Redesigning a nanobody against a DUF952 domain-containing protein

The target was a DUF952 domain-containing protein from Saccharomycetales.

Target sequence: MVLYKILNEAPAEAAKDGSVPASTVLPLTPLDAKDGFIHLSTGDQLEGTLNAFFSDSTSVVLLYIDAPNSKESPILEGKTGNRPDSIIKWDWVESRKTYFAHIYGNLTNGDITKVVSITKSGARWENLDL

Starting nanobody, numbered sequentially rather than by an antibody scheme: QVQLVESGGGLVQPRGSLRLSCAASGFTLNGYITSWYRQAPGKEREMVSTIVIKTGIINYSDSVKGRFTISRDNAKNTVYLHMNSLKPEDTAVYYCNANIAGRNPWGQGTQVTVSS

Predicted complex (target, then binder):
Amino acid sequence: MVLYKILNEAPAEAAKDGSVPASTVLPLTPLDAKDGFIHLSTGDQLEGTLNAFFSDSTSVVLLYIDAPNSKESPILEGKTGNRPDSIIKWDWVESRKTYFAHIYGNLTNGDITKVVSITKSGARWENLDL
Amino acid sequence: QVQLVESGGGLVQPRGSLRLSCAASGFTLNGYITSWYRQAPGKEREMVSTIVIKTGIINYSDSVKGRFTISRDNAKNTVYLHMNSLKPEDTAVYYCNANIAGRNPWGQGTQVTVSS
Repeated sequence: MVLYKILNEAPAEAAKDGSVPASTVLPLTPLDAKDGFIHLSTGDQLEGTLNAFFSDSTSVVLLYIDAPNSKESPILEGKTGNRPDSIIKWDWVESRKTYFAHIYGNLTNGDITKVVSITKSGARWENLDL
Repeated sequence: QVQLVESGGGLVQPRGSLRLSCAASGFTLNGYITSWYRQAPGKEREMVSTIVIKTGIINYSDSVKGRFTISRDNAKNTVYLHMNSLKPEDTAVYYCNANIAGRNPWGQGTQVTVSS
């Protein structure tokens, strides 16, 4: 399944033009560092998350992360080779009343399949072109 | 200034043991992700083990599970890698990494050589 990391801008470490080694570690956002895990969204969760936390932004960057299909289980599985920092755990988020995927470890360039900018089509985030 | 220094590498026989140390200065490891990576000649750098300091979640690559143990000493601001049952394929330069918001400091590396 595809999971998404929402960023205001793409860090240089995320480049997919062949200039960045796959093992290159992406820097944590301040929020991810504070919480101790990397926040991800499913495709179905993007619109809600963008409107809740990125409503003042006119554009964002999505990092596409190909992950094991584990939404029926809270148990994480590493996705990319011998890299335990690609392990995804589904945690209950009480304020949203649903499970969100979190990476407990590092995200590397090799974990990213695609980097896409998206723009807000109107007053709110909607009709996302994924 | 933010710095990581690895130590404890060396030459060891197969099935032997070794302990690597990663000492941090200029920042506290608390609240960060600390990892051990290794790079063998002609190969890409690969992750060996990760500890998420805030949550205590530890993970290992499949190639080292059951043989290697990551641990920390917060008083010494240091993370360790205990390597047991060493194999020739564990021969590599071992690097420590800390992921700090906006920064990814790396150590200089320490050589581990497992003789065949």

All structures and binding effects described here were computed, not measured in a laboratory.

The first design made the substitution I33N in the binder's CDR1, where the isoleucine rested against target L28 and G105. The variant showed a large predicted loss in affinity. It could not be placed reliably on the target, probably because a polar amide is a poor partner for the greasy side chain of L28.

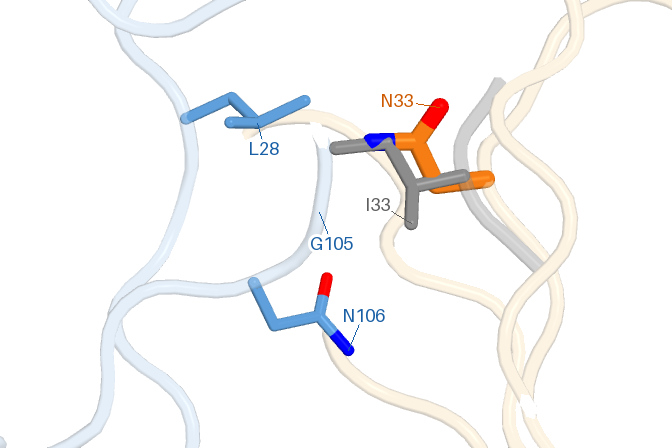
I33N beside target L28, G105 and N106, with the old side chain in gray, the new one in orange and target residues in blue. These views use one predicted model apiece and draw its polar contacts as dashes; the description keeps to bonds found in a majority of the models.

The second design combined S35D, K54S and N97D. Binder S35 hydrogen-bonded to target N106, K54 bonded to the backbone of target K34, and N97 grazed target V25 and N106. In the prediction, this looked like a much worse binder than the running best, still the starting sequence. No dependable binding geometry emerged. Burying acidic groups near target N106 may have been costly, as may removing the lysine.

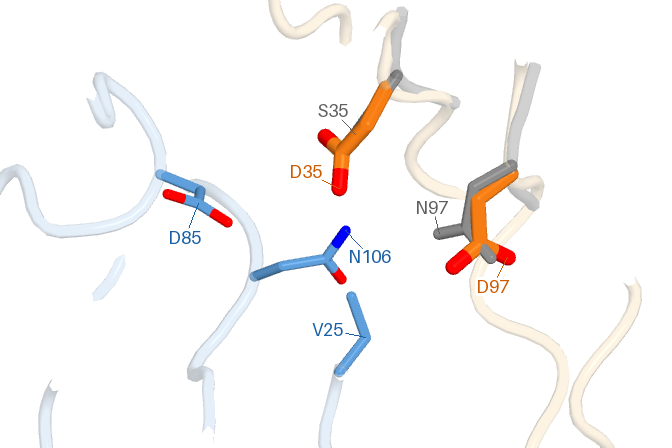
S35D and N97D, overlaid on the earlier pose, with target V25, D85 and N106.

Next came S35Q, N59V and A101D. Binder S35 bonded to target N106, N59 lay against target I87, and A101 skimmed target L28, T29, P30 and A33. The model said these substitutions weakened the interface. The binder's placement was uncertain, leaving no contacts to show which change was responsible.

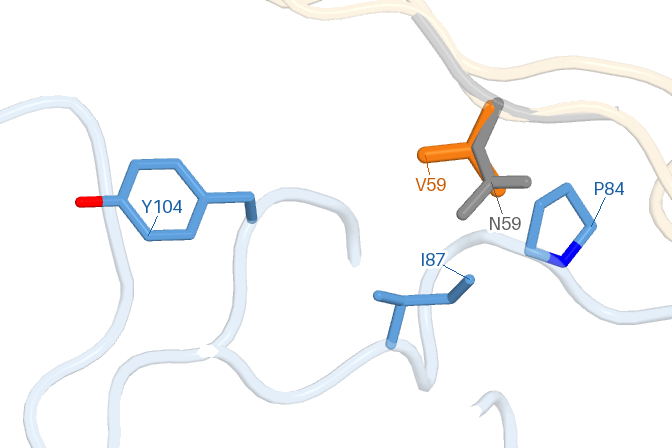
N59V, overlaid on the earlier pose, with target P84, I87 and Y104.

The fourth design made L29F and G31N in CDR1 and T50N and T55N in CDR2. Binder L29 had no lasting contact, G31 brushed target A33, T50 brushed target D85 and G105, and T55 leaned on target Y104. The computed effect on binding was favorable, and this became the running best.

Binder N50 now hydrogen-bonded to the backbone of target D85, and N55 to that of target G36 while staying against Y104. F29 remained out of steady contact, and N31 only grazed target A33 and K34. Elsewhere, binder I33 gained packing with target N106, and binder E44 formed a salt bridge with target R83. Asparagine's polar group reaches farther than threonine's, which plausibly explains the new backbone bonds, though no substitution was tested alone.

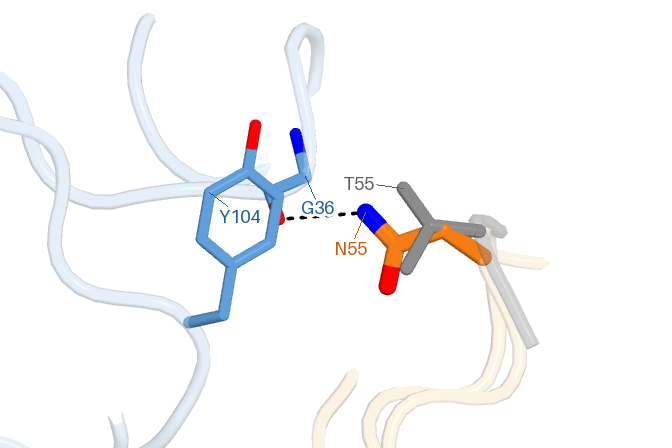
T55N with target G36 and Y104.

On that background came N31K, N50T, G102D and R103K. Binder N31 lightly touched target A33 and K34, and R103 lightly touched target P27. N50 held the backbone of target D85, while G102 shared a backbone-to-backbone hydrogen bond with target L28. The predicted call was reduced binding. The bonds from positions 50 and 102 vanished, as did the recently gained I33 packing and E44 salt bridge, and neither lysine found a firm partner. Losing those backbone bonds was a likely part of the cost.

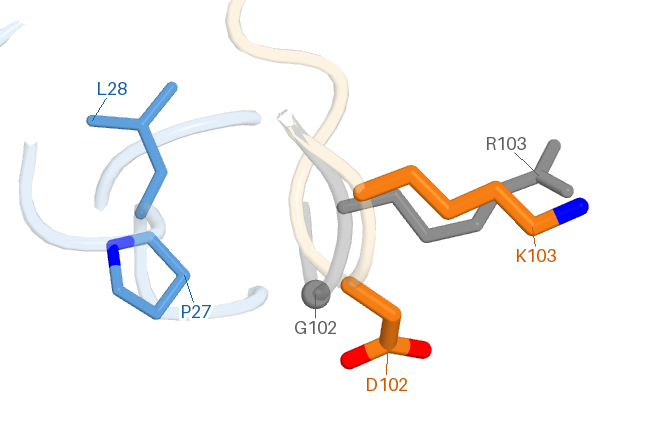
G102D and R103K with target P27 and L28.

The sixth design made only I100T, at a CDR3 position with no stable target contact. Following this substitution, the binder was predicted to bind more strongly, and it was carried forward. T100 just reached target P27 and L28, while its neighbor A101 settled against target P30. The benefit may have been indirect, with the smaller, more polar residue letting the loop sit closer.

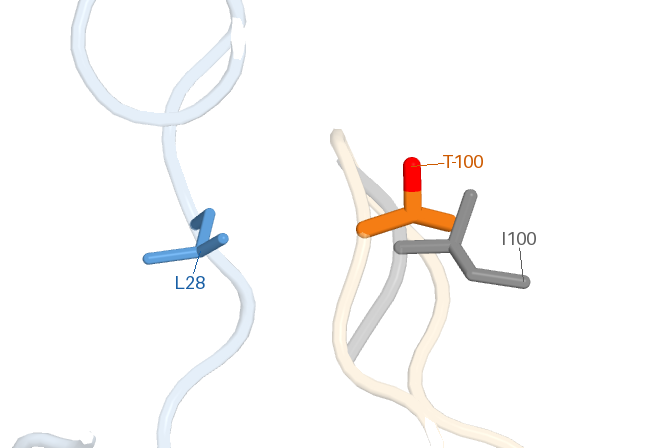
I100T with target L28.

The next design combined I33Q, N59K, N97M and G102W. Binder I33 nestled against target L28, G105 and N106, and N59 touched target I87 and bonded to the backbone of Y104. N97 skimmed target V25 and N106, and G102 bonded to target L28. The variant came out with a large computed loss in affinity and no trustworthy placement. A polar amide at position 33 echoed I33N, although the other changes could also have hurt.

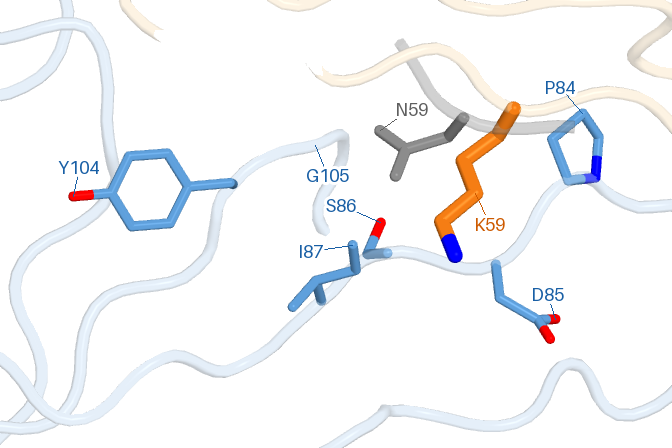
N59K with target P84, D85, S86, I87, Y104 and G105.

Then came S35I, V52L, I58V and A101I. Binder S35 bonded to target N106, V52 sat against target G36 and Y104, I58 grazed target I87, and A101 met target P30. As modelled, this looked like a far worse binder than the running best, and it found no convincing position on the target. Isoleucine cannot supply serine's side-chain hydrogen bond, and the added bulk at 35, 52 and 101 may have crowded the interface.

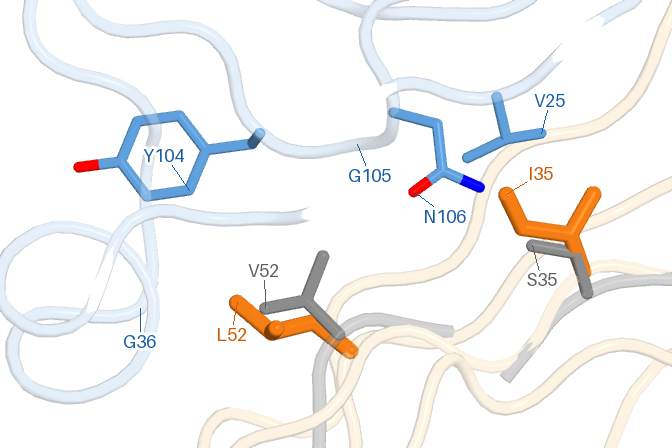
V52L and S35I, overlaid on the earlier pose, with target V25, G36, Y104, G105 and N106.

The ninth design made I57T, N99K and G102T. Binder I57 lay on target Y104, and G102 bonded to target L28. N99 fitted against target V25, P27 and L28, hydrogen-bonding to N106 and the backbone of L26 and L28. The model said the substitutions greatly weakened the interface, and it gave no reliable complex. Asparagine both donates and accepts hydrogen bonds, so the longer, donor-only lysine was a reasonable suspect.

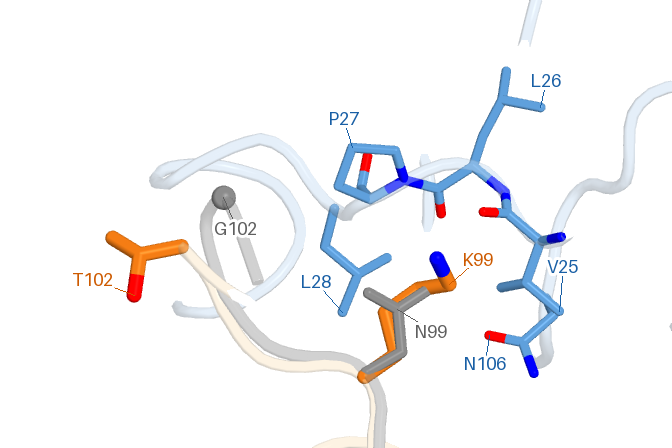
N99K and G102T, overlaid on the earlier pose, with target V25, L26, P27, L28 and N106.

Another design combined N31D, I57L, N59I and N99T. Binder N31 brushed target A33 and K34, I57 and N59 both engaged target Y104, and N99 bonded to target L26, L28 and N106. The computed effect was strongly unfavorable, with the binding geometry unresolved. Threonine may have been too short to replace N99, and isoleucine could not make N59's side-chain bond, but their effects could not be separated.

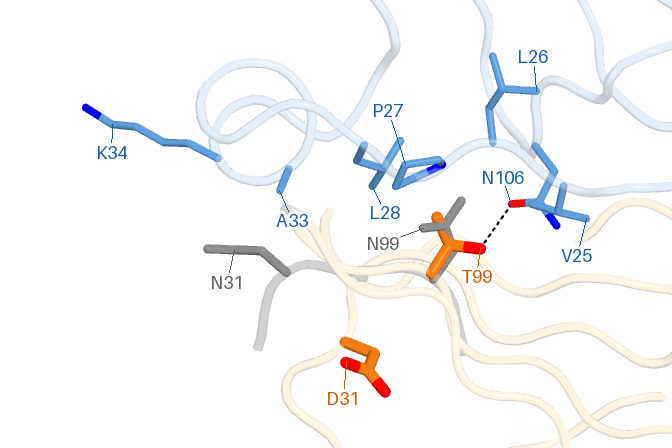
N99T and N31D with target V25 through L28, A33, K34 and N106.

G102E was then tried alone, replacing the CDR3 glycine whose backbone bonded to target L28. The prediction here was reduced binding. E102 made no steady contact, and binder A101 lost its packing with target P30. Glycine allows backbone shapes that other residues resist, so adding a side chain may have shifted the loop.

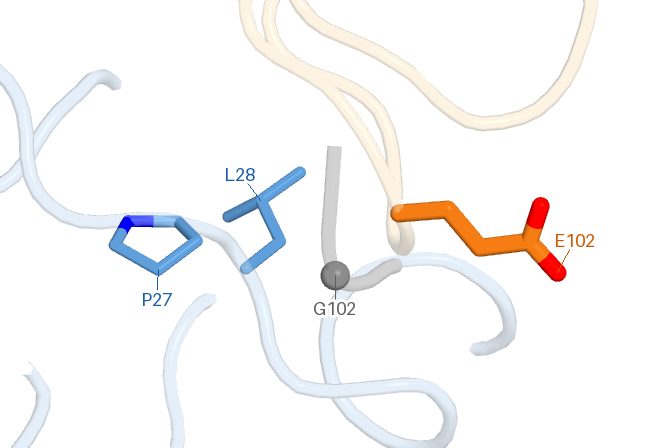
G102E with target P27 and L28.

The twelfth design made I33Y, N55G and N99Y. Binder I33 contacted target L28, G105 and N106, N55 engaged target G36 and Y104, and N99 linked the target's V25 to L28 stretch with N106. After these substitutions, the binder was expected to bind far more weakly. No credible placement was found. Aromatic rings at both 33 and 99 may have overfilled the space near target L28, while glycine removed N55's bonding side chain.

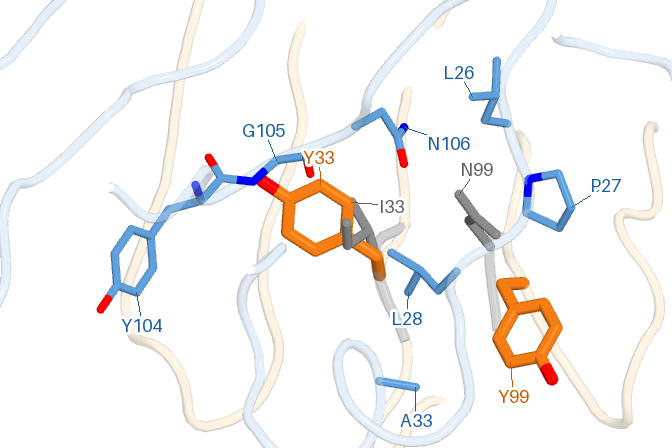
N99Y and I33Y, overlaid on the earlier pose, with target residues including L26, P27, L28, G105 and N106.

The following design rewrote part of CDR1 with F29S, N30D and N31G. Binder F29 and N30 had no lasting target contacts, and N31 grazed target A33 and K34. This variant showed a large predicted gain in affinity and became the running best.

The contacts did not explain the gain. S29 and D30 found no steady partners, and G31 merely brushed target L28 and A33. Binder Y37 even lost its packing with target V25, and binder G102 and N104 lost their bonds to the target backbone. A more comfortable CDR1 shape was one possibility.

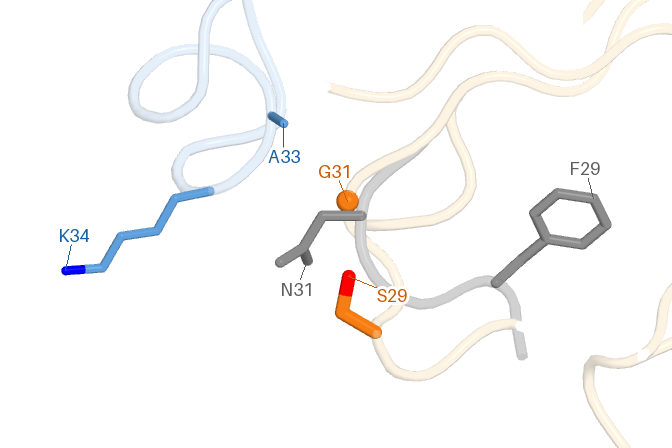
N31G and F29S with target A33 and K34.

Next were Y32F, V52A, N55S and T100L. Binder Y32 skimmed target L28, T100 skimmed target P27 and L28, and V52 and N55 both engaged target G36 and Y104. In the model, this looked like a worse binder than the running best. A52 and S55 kept Y104 but let go of G36, and L100 had no stable contact. Binder K54, N99 and A101 lost packing with target D35, V25 and P30, respectively. The shorter CDR2 side chains probably lacked reach, and leucine may have undone the benefit of I100T.

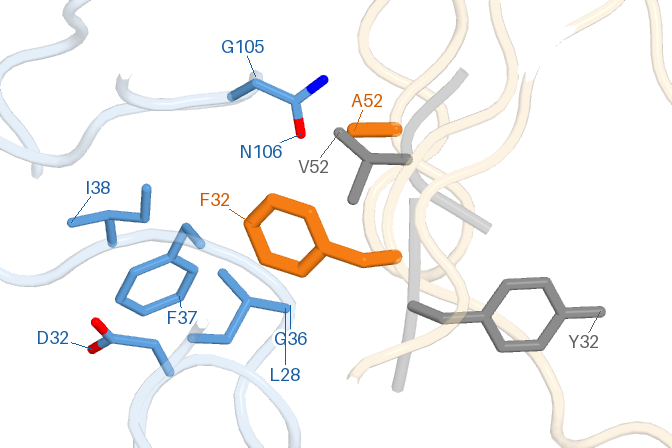
V52A and Y32F with target residues including L28, G36, F37, G105 and N106.

K54D replaced a CDR2 lysine that bonded to the backbone of target K34 and lay along K34, D35 and G36. The model said it greatly weakened the interface. The binder shifted, leaving D54 in only glancing contact with target A33 and K34. Binder V52 and I57 lost packing with target Y104 and K89, respectively, and N55 lost its bond to target G36. A short, negative side chain was probably ill suited to a helix end offering backbone carbonyls and the acidic D35.

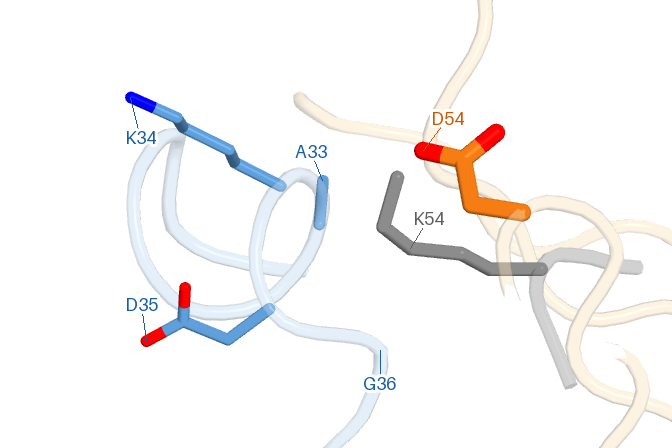
K54D with target A33, K34, D35 and G36.

The best design overall was the thirteenth, predicted to bind far better than the start and modelled with a confident interface. Its net substitutions were L29S, N30D, T50N, T55N and I100T, with position 31 back at glycine.

Final sequence: QVQLVESGGGLVQPRGSLRLSCAASGFTSDGYITSWYRQAPGKEREMVSNIVIKNGIINYSDSVKGRFTISRDNAKNTVYLHMNSLKPEDTAVYYCNANTAGRNPWGQGTQVTVSS

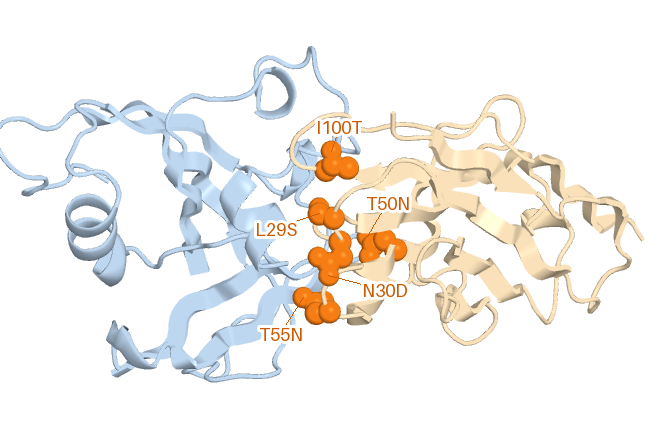
The final complex, with the target in pale blue, the binder in pale orange and side chains that differ from the start as orange spheres.

The predictions favored a binder that paired compact hydrophobic packing with hydrogen bonds to the target's backbone. Around target L28 and N106, that meant a hydrophobic I33, a small hydroxyl at S35 and an amide at N99. In CDR2, it meant a long, positive K54, aliphatic V52 and I57 against target Y104, and asparagines at 50, 55 and 59, with framework M47 resting on target P84 and D85. CDR3 did best with threonine, alanine and glycine at 100 to 102, and CDR1 with serine, aspartate and glycine at 29 to 31.

The clearest things to avoid were asparagine at binder position 33 and acidic residues at 54 or 102, since single substitutions there lowered predicted binding. Replacing S35, V52, N59 or N99 also went with weaker predicted binding every time, but always alongside other changes, so those preferences were less certain.